# Fitting a helical minibinder to a YopX domain

A binder for this site has to lay helices across a surface built mostly of β-strands, where small hydrophobic patches lie among charged side chains, histidines and exposed backbone. Covering the patches strips water from their polar neighbours, and those groups then need new partners. The target is a YopX protein domain-containing protein from Eubacteriales, and the sequence shown may be just one domain of it.

Target sequence: MSVSGNIPSRKGFYVGDICYVLGDELYHNVWGKWYGYKDGIFKDPKTHLHFAVAGTAYGDGCYLGNDGSEFPVDAGVIGLVPLELVGKYDGLEYGKVVEVPGIAYFKSEGGKFEVELPNGEDLLIDTEG

The binder is an 81-residue minibinder that meets the target with three helices and their connecting loops.

Starting design: SLSKEEIKLLEELLKEALEEQIDSFKEKDYTADEAVIYVMADAEQEFAKITGNYDNPKEIYEYLKENYGEELKKEIEKKLQ

In silico complex, binder last:
């Protein structure tokens, strides 16, 4: 199953496990209760902003991006979160942060993550490897 | 390629996305250029959910930009006044 789409932000983006950065309401009530912790691109009803999330190939672990970034995973997922949706700011250190407004493109298929960021970077995280 | 029914759906989704977000755009002082991006991205994602087709979101976004971007920007400029 493939998850993909364009996601805008006025502040920039976090890439990494969403459990480190989403506040309790967005994580448990929106992603959890309403969407069943599924892979997808989901809308926060309060802000109308979207975030993306998809499962890694092997769940928890620490995965490596093509730029040498490390992505610790504690909820078995990697996502793309507009910085406006961050509720746990201490968690930003566990992923890649790009403070550039614009559009990001997120794609996940079979545990392979492709993120096109508005600073021109193309981040690849192959969790099958 | 998009069918006429899919194009009509996209037009409806653009209108719905703008109506849903315009007050927030005003409150948070969005420029028209910023707001256009949010409206088109929202319509792209809602289109994928309704049709079940997640294969080509870049093509849908580019279609919206090319065919509705300027018209949408002008409408938003009027509403933000």
């Amino acid at each position: 199953m493939s998850v993909s789409g364009n996601i805008p932000s006025r502040k920039g983006f976090y890439v990494g496990d969403i459990c480190y950065v989403l506040g309790d309401e967005l994580y448990h009530n929106v992603w959890g209760k309403w969407y069943g912790y599924k892979d997808g691109i989901f809308k926060d009803p309060k802000t109308h902003l979207h975030f993306a999330v998809a499962g890694t190939a092997y769940g928890d672990g620490c995965y490596l991006g093509n730029d040498g970034s490390e992505f610790p995973v504690d909820a078995g997922v990697i996502g793309l979160v507009p910085l406006e949706l961050v509720g746990k700011y201490d968690g930003l250190e566990y992923g890649k942060v790009v403070e550039v407004p614009g559009i990001a493109y997120f794609k996940s298929e079979g545990g392979k993550f492709e993120v096109e960021l508005p600073n021109g970077e193309d981040l690849l995280i192959d969790t099958e490897g | 390629s998009l069918s006429k029914e899919e194009i009509k759906l996209l037009e409806e989704l653009l209108k719905e996305a703008l109506e849903e977000q315009i007050d927030s755009f005003k409150e948070k002082d969005y420029t028209a250029d910023e707001a256009v991006i949010y409206v088109m991205a929202d319509a792209e994602q809602e289109f994928a959910k309704i049709t079940g087709n997640y294969d080509n979101p870049k093509e849908i976004y580019e279609y919206l930009k090319e065919n509705y971007g300027e018209e949408l920007k002008k409408e938003i400029e009027k509403k933000l006044q």

All structures and binding effects here come from computed models of the complex, not from measurements. Each variant is compared with the parent sequence, meaning the best design up to that point, and only an advantageous mutation is carried forward.

## Around the target's Arg10

The first variant changes tyrosine 38 to leucine in the binder's second helix. The tyrosine lies against the target's Pro8, Ser9, Arg10 and Leu49, and hydrogen bonds to Glu84 and the Arg10 backbone. The mutation is predicted to be tolerated. Leucine gives up the hydrogen bonds but still covers the target's Pro8 and Leu49, so hydrophobic contact may be what matters most in this pose.

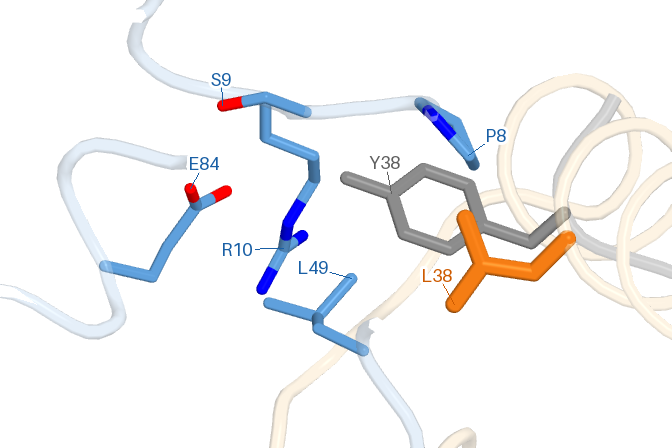
Tyrosine 38 to leucine, with the old side chain in gray, the new one in orange, and the target's Pro8, Ser9, Arg10, Leu49 and Glu84 in blue. Throughout, dashed lines are the polar contacts of just the one model drawn; some don't hold up in repeat predictions, and the text doesn't count them.

In the binder's first loop, aspartate 29 to lysine reverses a charge that only grazes the target's Arg10. The prediction is essentially unchanged. Lysine stays just as peripheral, probably leaving either charge well solvated.

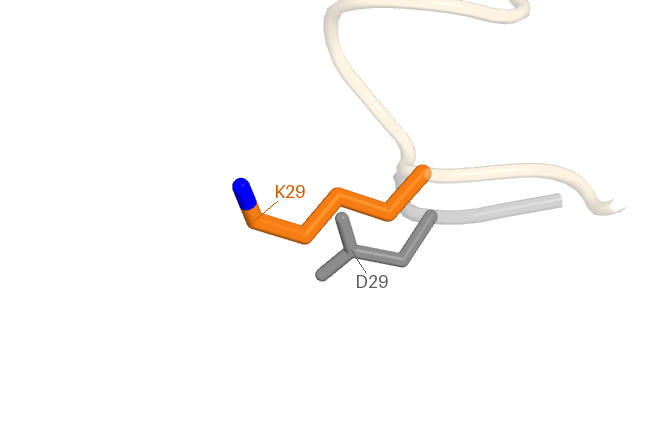
Aspartate 29 to lysine, with no target residue near enough to be drawn.

Glutamate 34 to serine, in the second helix, replaces a side chain that rests against the target's Arg10 and forms a salt bridge with it. This is predicted to be damaging. Serine hardly reaches the arginine, and the likely cost is the loss of both a countercharge and a supporting surface.

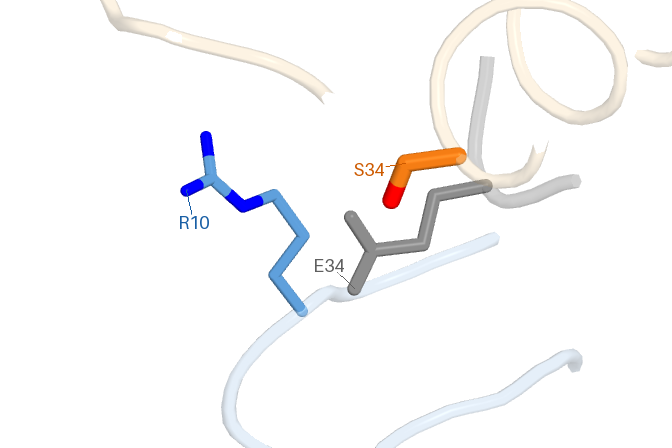
Glutamate 34 to serine beside the target's Arg10.

## The flanks and centre of the interface

In the third helix, lysine 58 to arginine alters a residue that lies along the target's Tyr105 and pairs with its Glu116. The exchange is predicted to be tolerated. Arginine keeps both interactions, as one might expect of another long, positive side chain.

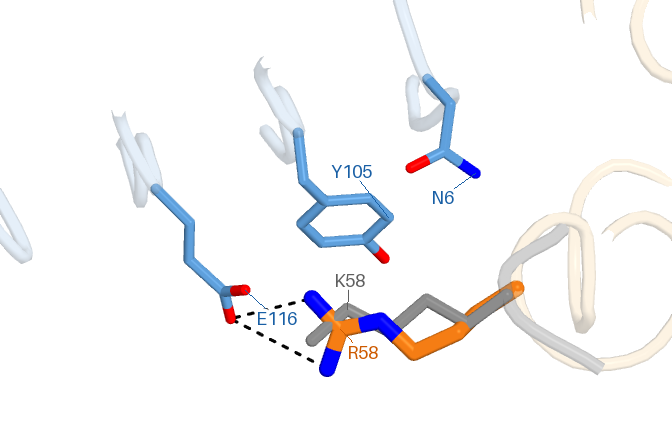
Lysine 58 to arginine near the target's Asn6, Tyr105 and Glu116.

Glutamine 21 to asparagine shortens a first-helix side chain that leans on the target's His48. The mutation is predicted to be advantageous, and Asn21 enters the parent sequence. The asparagine itself only brushes the histidine, but contacts shift elsewhere. The binder's Asp29 backbone now hydrogen bonds to the target's Arg10, while the binder's Tyr38 and Gln45 bond to the target backbone at His48 and Asn6, respectively. The binder's Glu20 loses its salt bridge to the target's Lys43, and its Glu44 no longer nestles against Asn6. The shorter side chain may let the whole binder settle a little differently.

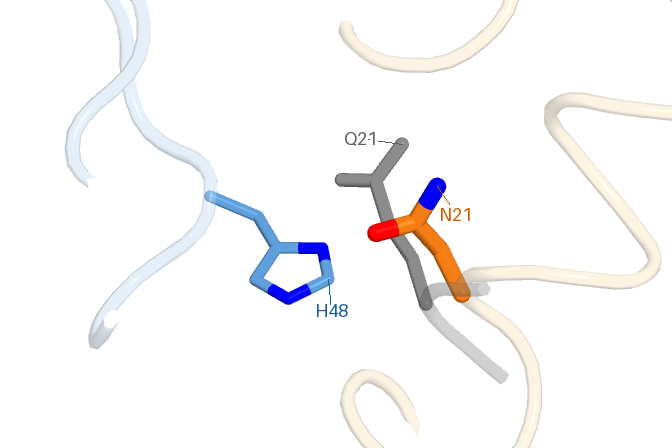
Glutamine 21 to asparagine beside the target's His48.

Alanine 41 to tyrosine puts an aromatic ring in the middle of the second helix, where a methyl group meets the target's Pro8. The predicted effect is severely damaging, and the complex can no longer be modelled reliably. The helix probably sits too close to the target here to admit a ring.

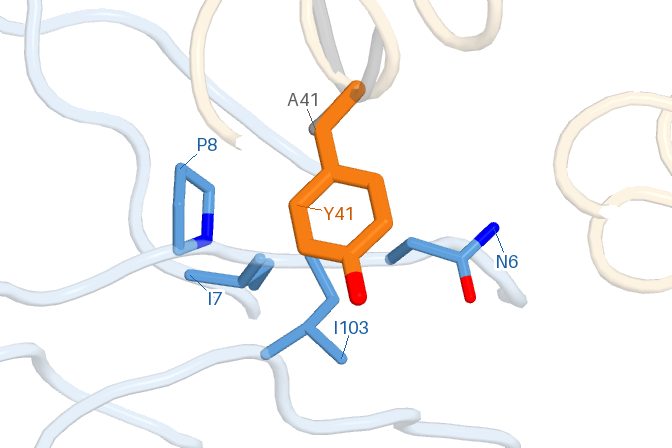
Alanine 41 to tyrosine, superimposed on the parent's pose, with the target's Asn6, Ile7, Pro8 and Ile103.

## The third helix

Proline 57 to alanine changes a residue that touches the target's Ser4, Gly5 and Tyr105 and hydrogen bonds through its own backbone to Asn6. Alanine is predicted to be advantageous and joins Asn21 in the parent sequence. It keeps only the backbone bond, so added contact cannot explain the gain. Removing the rigid ring may allow the helix to sit more comfortably against the target's strand.

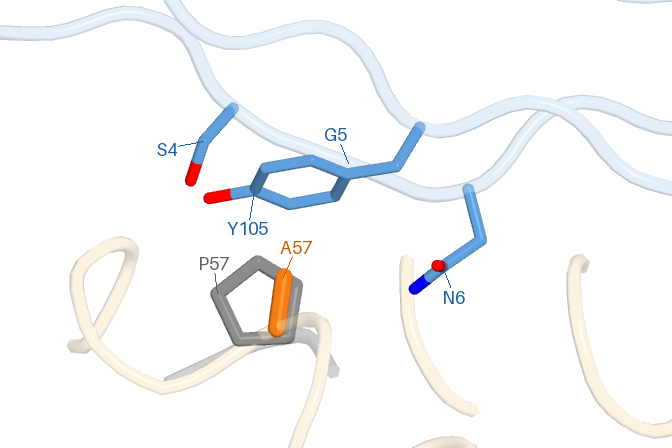
Proline 57 to alanine near the target's Ser4, Gly5, Asn6 and Tyr105.

Alanine 57 to serine then adds a hydroxyl to this residue, whose one link is the backbone bond to the target's Asn6. Serine is predicted to be tolerated, and the parent keeps alanine. The bond to Asn6 survives, and serine also touches the target's Ser4 and hydrogen bonds to its backbone. That new bond may merely repay the cost of taking the hydroxyl out of water.

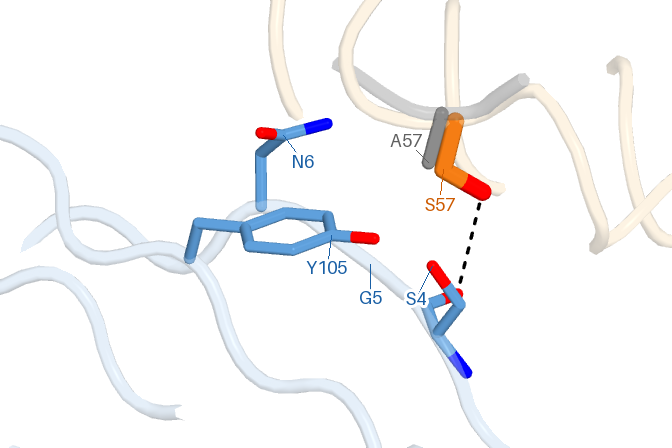
Alanine 57 to serine near the target's Ser4, Gly5, Asn6 and Tyr105.

Next door, lysine 58 to aspartate replaces the side chain that spans the target's Tyr105 and Glu116 and forms a salt bridge to the latter. This variant is predicted to be severely damaging and has no trustworthy binding pose. Aspartate would be too short to cover the ring and would repel the glutamate. Since arginine is accepted, the position seems to need length and positive charge.

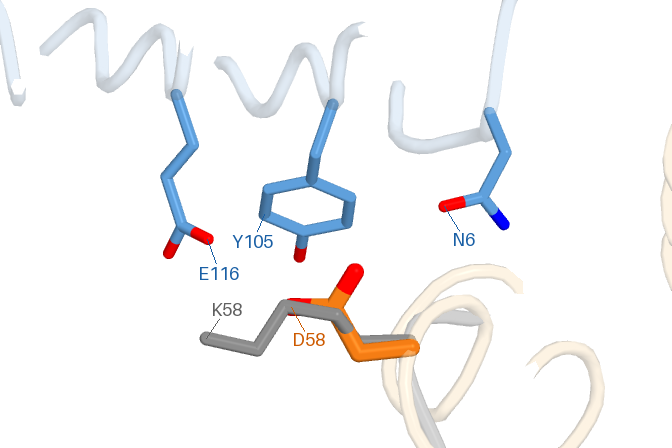
Lysine 58 to aspartate, superimposed on the parent's pose, with the target's Asn6, Tyr105 and Glu116.

A turn further along, tyrosine 61 to methionine swaps out a ring that rests on the target's Asn6 and Ile103. A heavily damaging effect is predicted. Methionine touches the same residues, so the contacts alone do not explain it. A flat, rigid ring may fill this space, or brace the binder's helices, better than a flexible chain does.

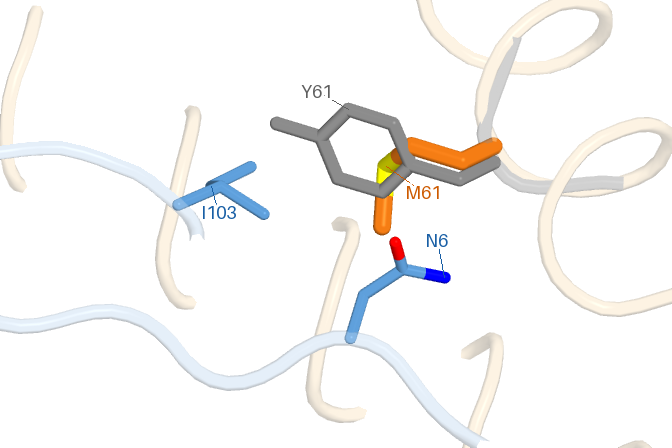
Tyrosine 61 to methionine against the target's Asn6 and Ile103.

## From the target's Lys43 across to Arg10

Aspartate 42 to asparagine neutralizes the second-helix residue that forms a salt bridge with the target's Lys43. The model predicts little difference. Asparagine makes only glancing contact with the target's Lys43 and His50, which suggests that this ion pair contributes little net binding energy.

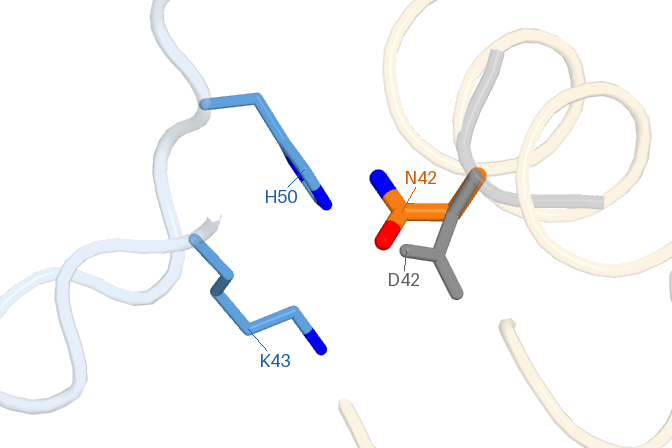
Aspartate 42 to asparagine near the target's Lys43 and His50.

At the end of the first helix, lysine 28 to glutamate reverses the charge of a residue whose backbone hydrogen bonds to the target's Arg10. The reversal is predicted to be tolerated. Glutamate keeps that bond and adds a salt bridge to the arginine. The extra pairing may be worth little because the binder's Glu34 already supplies a countercharge.

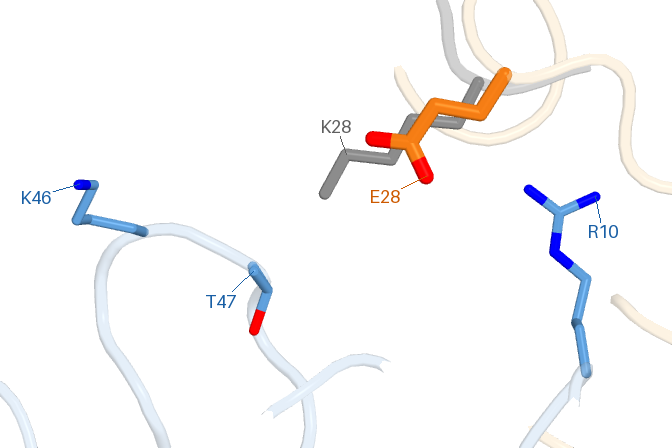
Lysine 28 to glutamate near the target's Arg10, Lys46 and Thr47.

Tyrosine 30 to aspartate puts an acid in the first loop, in place of a ring that lies against the target's Arg10. The prediction is severely damaging. Aspartate does form a salt bridge with the arginine, but the binder's Lys28 and Asp29 lose their backbone bonds to it, and Glu34 no longer lies alongside it. New contacts from the binder's Glu20 to the target's Lys43 and His48, and from the binder's Tyr38 to the Arg10 backbone, do not compensate. The ring probably holds the arginine where its other partners can reach it.

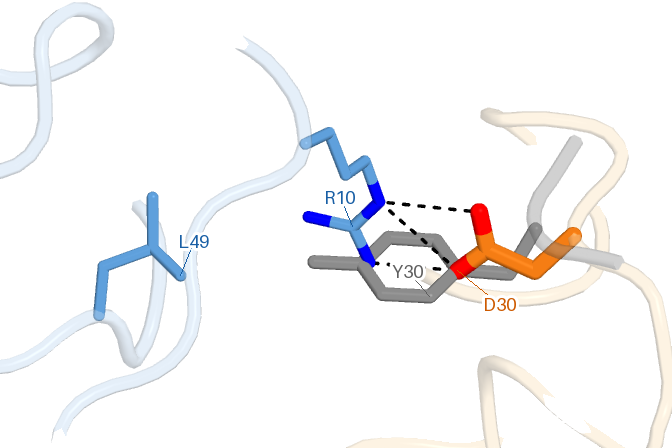
Tyrosine 30 to aspartate near the target's Arg10 and Leu49.

Glutamate 34 to lysine reverses the charge that sits against the target's Arg10 and pairs with it. This is predicted to be profoundly damaging, leaving the binder's placement uncertain. Serine, which only removes the charge, costs less, so repulsion from the arginine probably adds to the loss of the salt bridge.

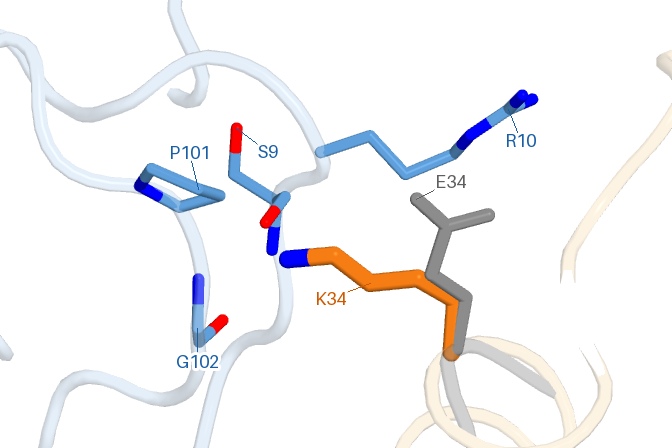
Glutamate 34 to lysine, superimposed on the parent's pose, with the target's Ser9, Arg10, Pro101 and Gly102.

Tyrosine 38 to isoleucine revisits a ring that, in the current parent, contacts the target's His48 and Leu49 and hydrogen bonds to the His48 backbone. Isoleucine is predicted to be strongly damaging. It reaches only the target's Pro8, and the binder also loses the Asp29 backbone bond to Arg10 and the Asp42 salt bridge to Lys43. The tolerated leucine does reach the target's Leu49, which a β-branched side chain may be unable to do. Leucine is tested in a different parent, however, so shape may not be the whole explanation.

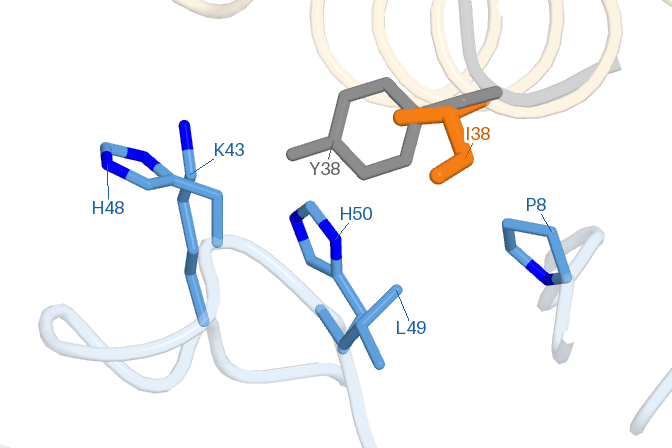
Tyrosine 38 to isoleucine among the target's Pro8, Lys43, His48, Leu49 and His50.

Tyrosine 30 to leucine offers an aliphatic surface where the ring meets the target's Arg10. The variant is predicted to be severely damaging. Leucine still touches the arginine, but the binder's Asp29 loses its backbone bond there. The binder's Tyr38 gives up its bond to the target's His48 backbone and contacts Arg10, while the binder's Glu20 regains its salt bridge to Lys43. Taken with the aspartate result, this suggests that neither charge nor hydrophobicity replaces an aromatic face, which can engage a guanidinium group through a cation–π interaction.

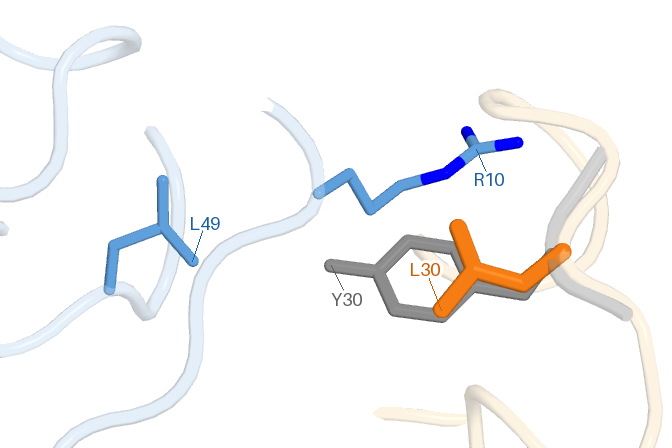
Tyrosine 30 to leucine near the target's Arg10 and Leu49.

## The target's N-terminal strand and His48

Alanine 41 to tyrosine comes up again, now in the parent carrying Ala57, where the methyl group still meets the target's Pro8. Once more it is predicted to be severely damaging, with no dependable model of the complex. The change at position 57 apparently opens no room for the ring.

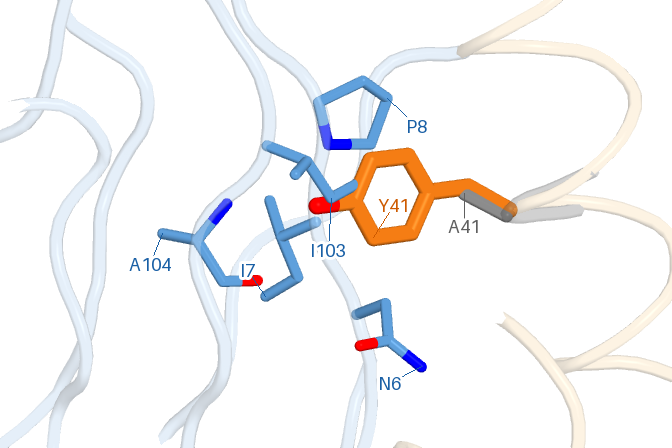
Alanine 41 to tyrosine, superimposed on the parent's pose, with the target's Asn6, Ile7, Pro8, Ile103 and Ala104.

Glutamate 44 to threonine shortens a second-helix residue that hydrogen bonds to both the side chain and backbone of the target's Asn6. Threonine is predicted to be tolerated. It scarcely contacts Asn6, and the binder also loses the Gln45 bond to that residue's backbone and the Asp42 salt bridge to Lys43. These polar links may be little better than the bonds to water that would replace them.

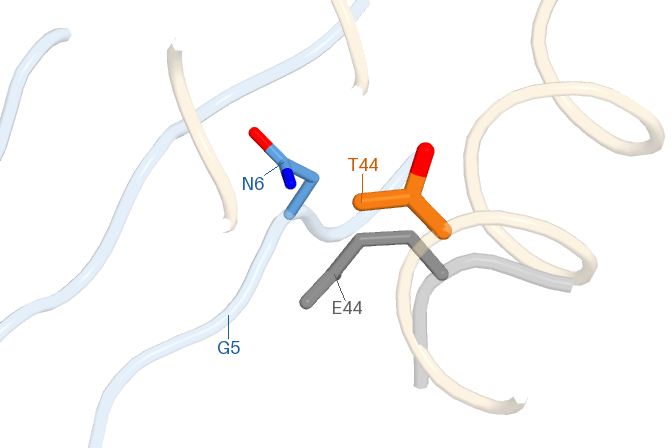
Glutamate 44 to threonine near the target's Gly5 and Asn6.

Serine 24 to isoleucine enlarges a first-helix residue that has no consistent contact with the target. The mutation is predicted to be advantageous and is kept. Isoleucine settles against the target's His48, which now also hydrogen bonds to the binder's Asn21. Nearby, the target's His50 gains contact with the binder's Tyr38 and a hydrogen bond to its Asp42. Filling this gap with a hydrophobic side chain probably steadies the binder over both histidines.

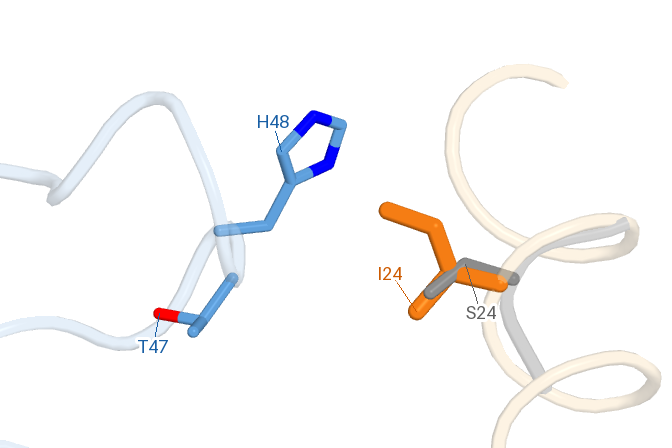
Serine 24 to isoleucine near the target's Thr47 and His48.

## The complex as a whole

The best design combines glutamine 21 to asparagine, proline 57 to alanine and serine 24 to isoleucine. It is predicted to bind far better than the starting design, and its interface is modelled with confidence.

Final design: SLSKEEIKLLEELLKEALEENIDIFKEKDYTADEAVIYVMADAEQEFAKITGNYDNAKEIYEYLKENYGEELKKEIEKKLQ

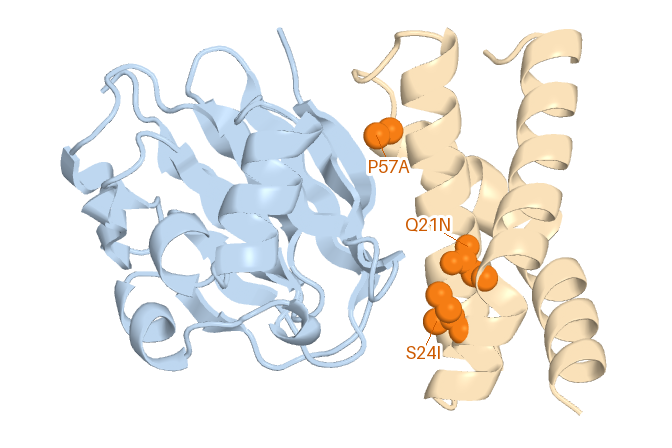
The final complex, with the target in pale blue, the binder in pale orange, and side chains that differ from the start as orange spheres.

The predictions favor a binder that surrounds the target's Arg10 with an aromatic ring at position 30 and an acid at 34. At the centre, they favor a small residue at binder position 41 over the target's Pro8, and a side chain at 38 that reaches the target's Leu49, as tyrosine does and as leucine does in the starting design. The target's His48 is best served by the binder's short, polar Asn21 together with hydrophobic Ile24. In the third helix, the preference is for alanine or serine at 57, a long positive side chain at 58 facing the target's Tyr105 and Glu116, and tyrosine at 61 over its Ile103.

Binder positions 28, 29, 42 and 44 accept the changes tried, and an added salt bridge or hydrogen bond is no guarantee of a predicted gain. The models argue against bulk at 41, isoleucine at 38, and replacing the ring at 30 or 61. They also disfavor dropping the acid at 34, and reversing the charge at either 34 or 58.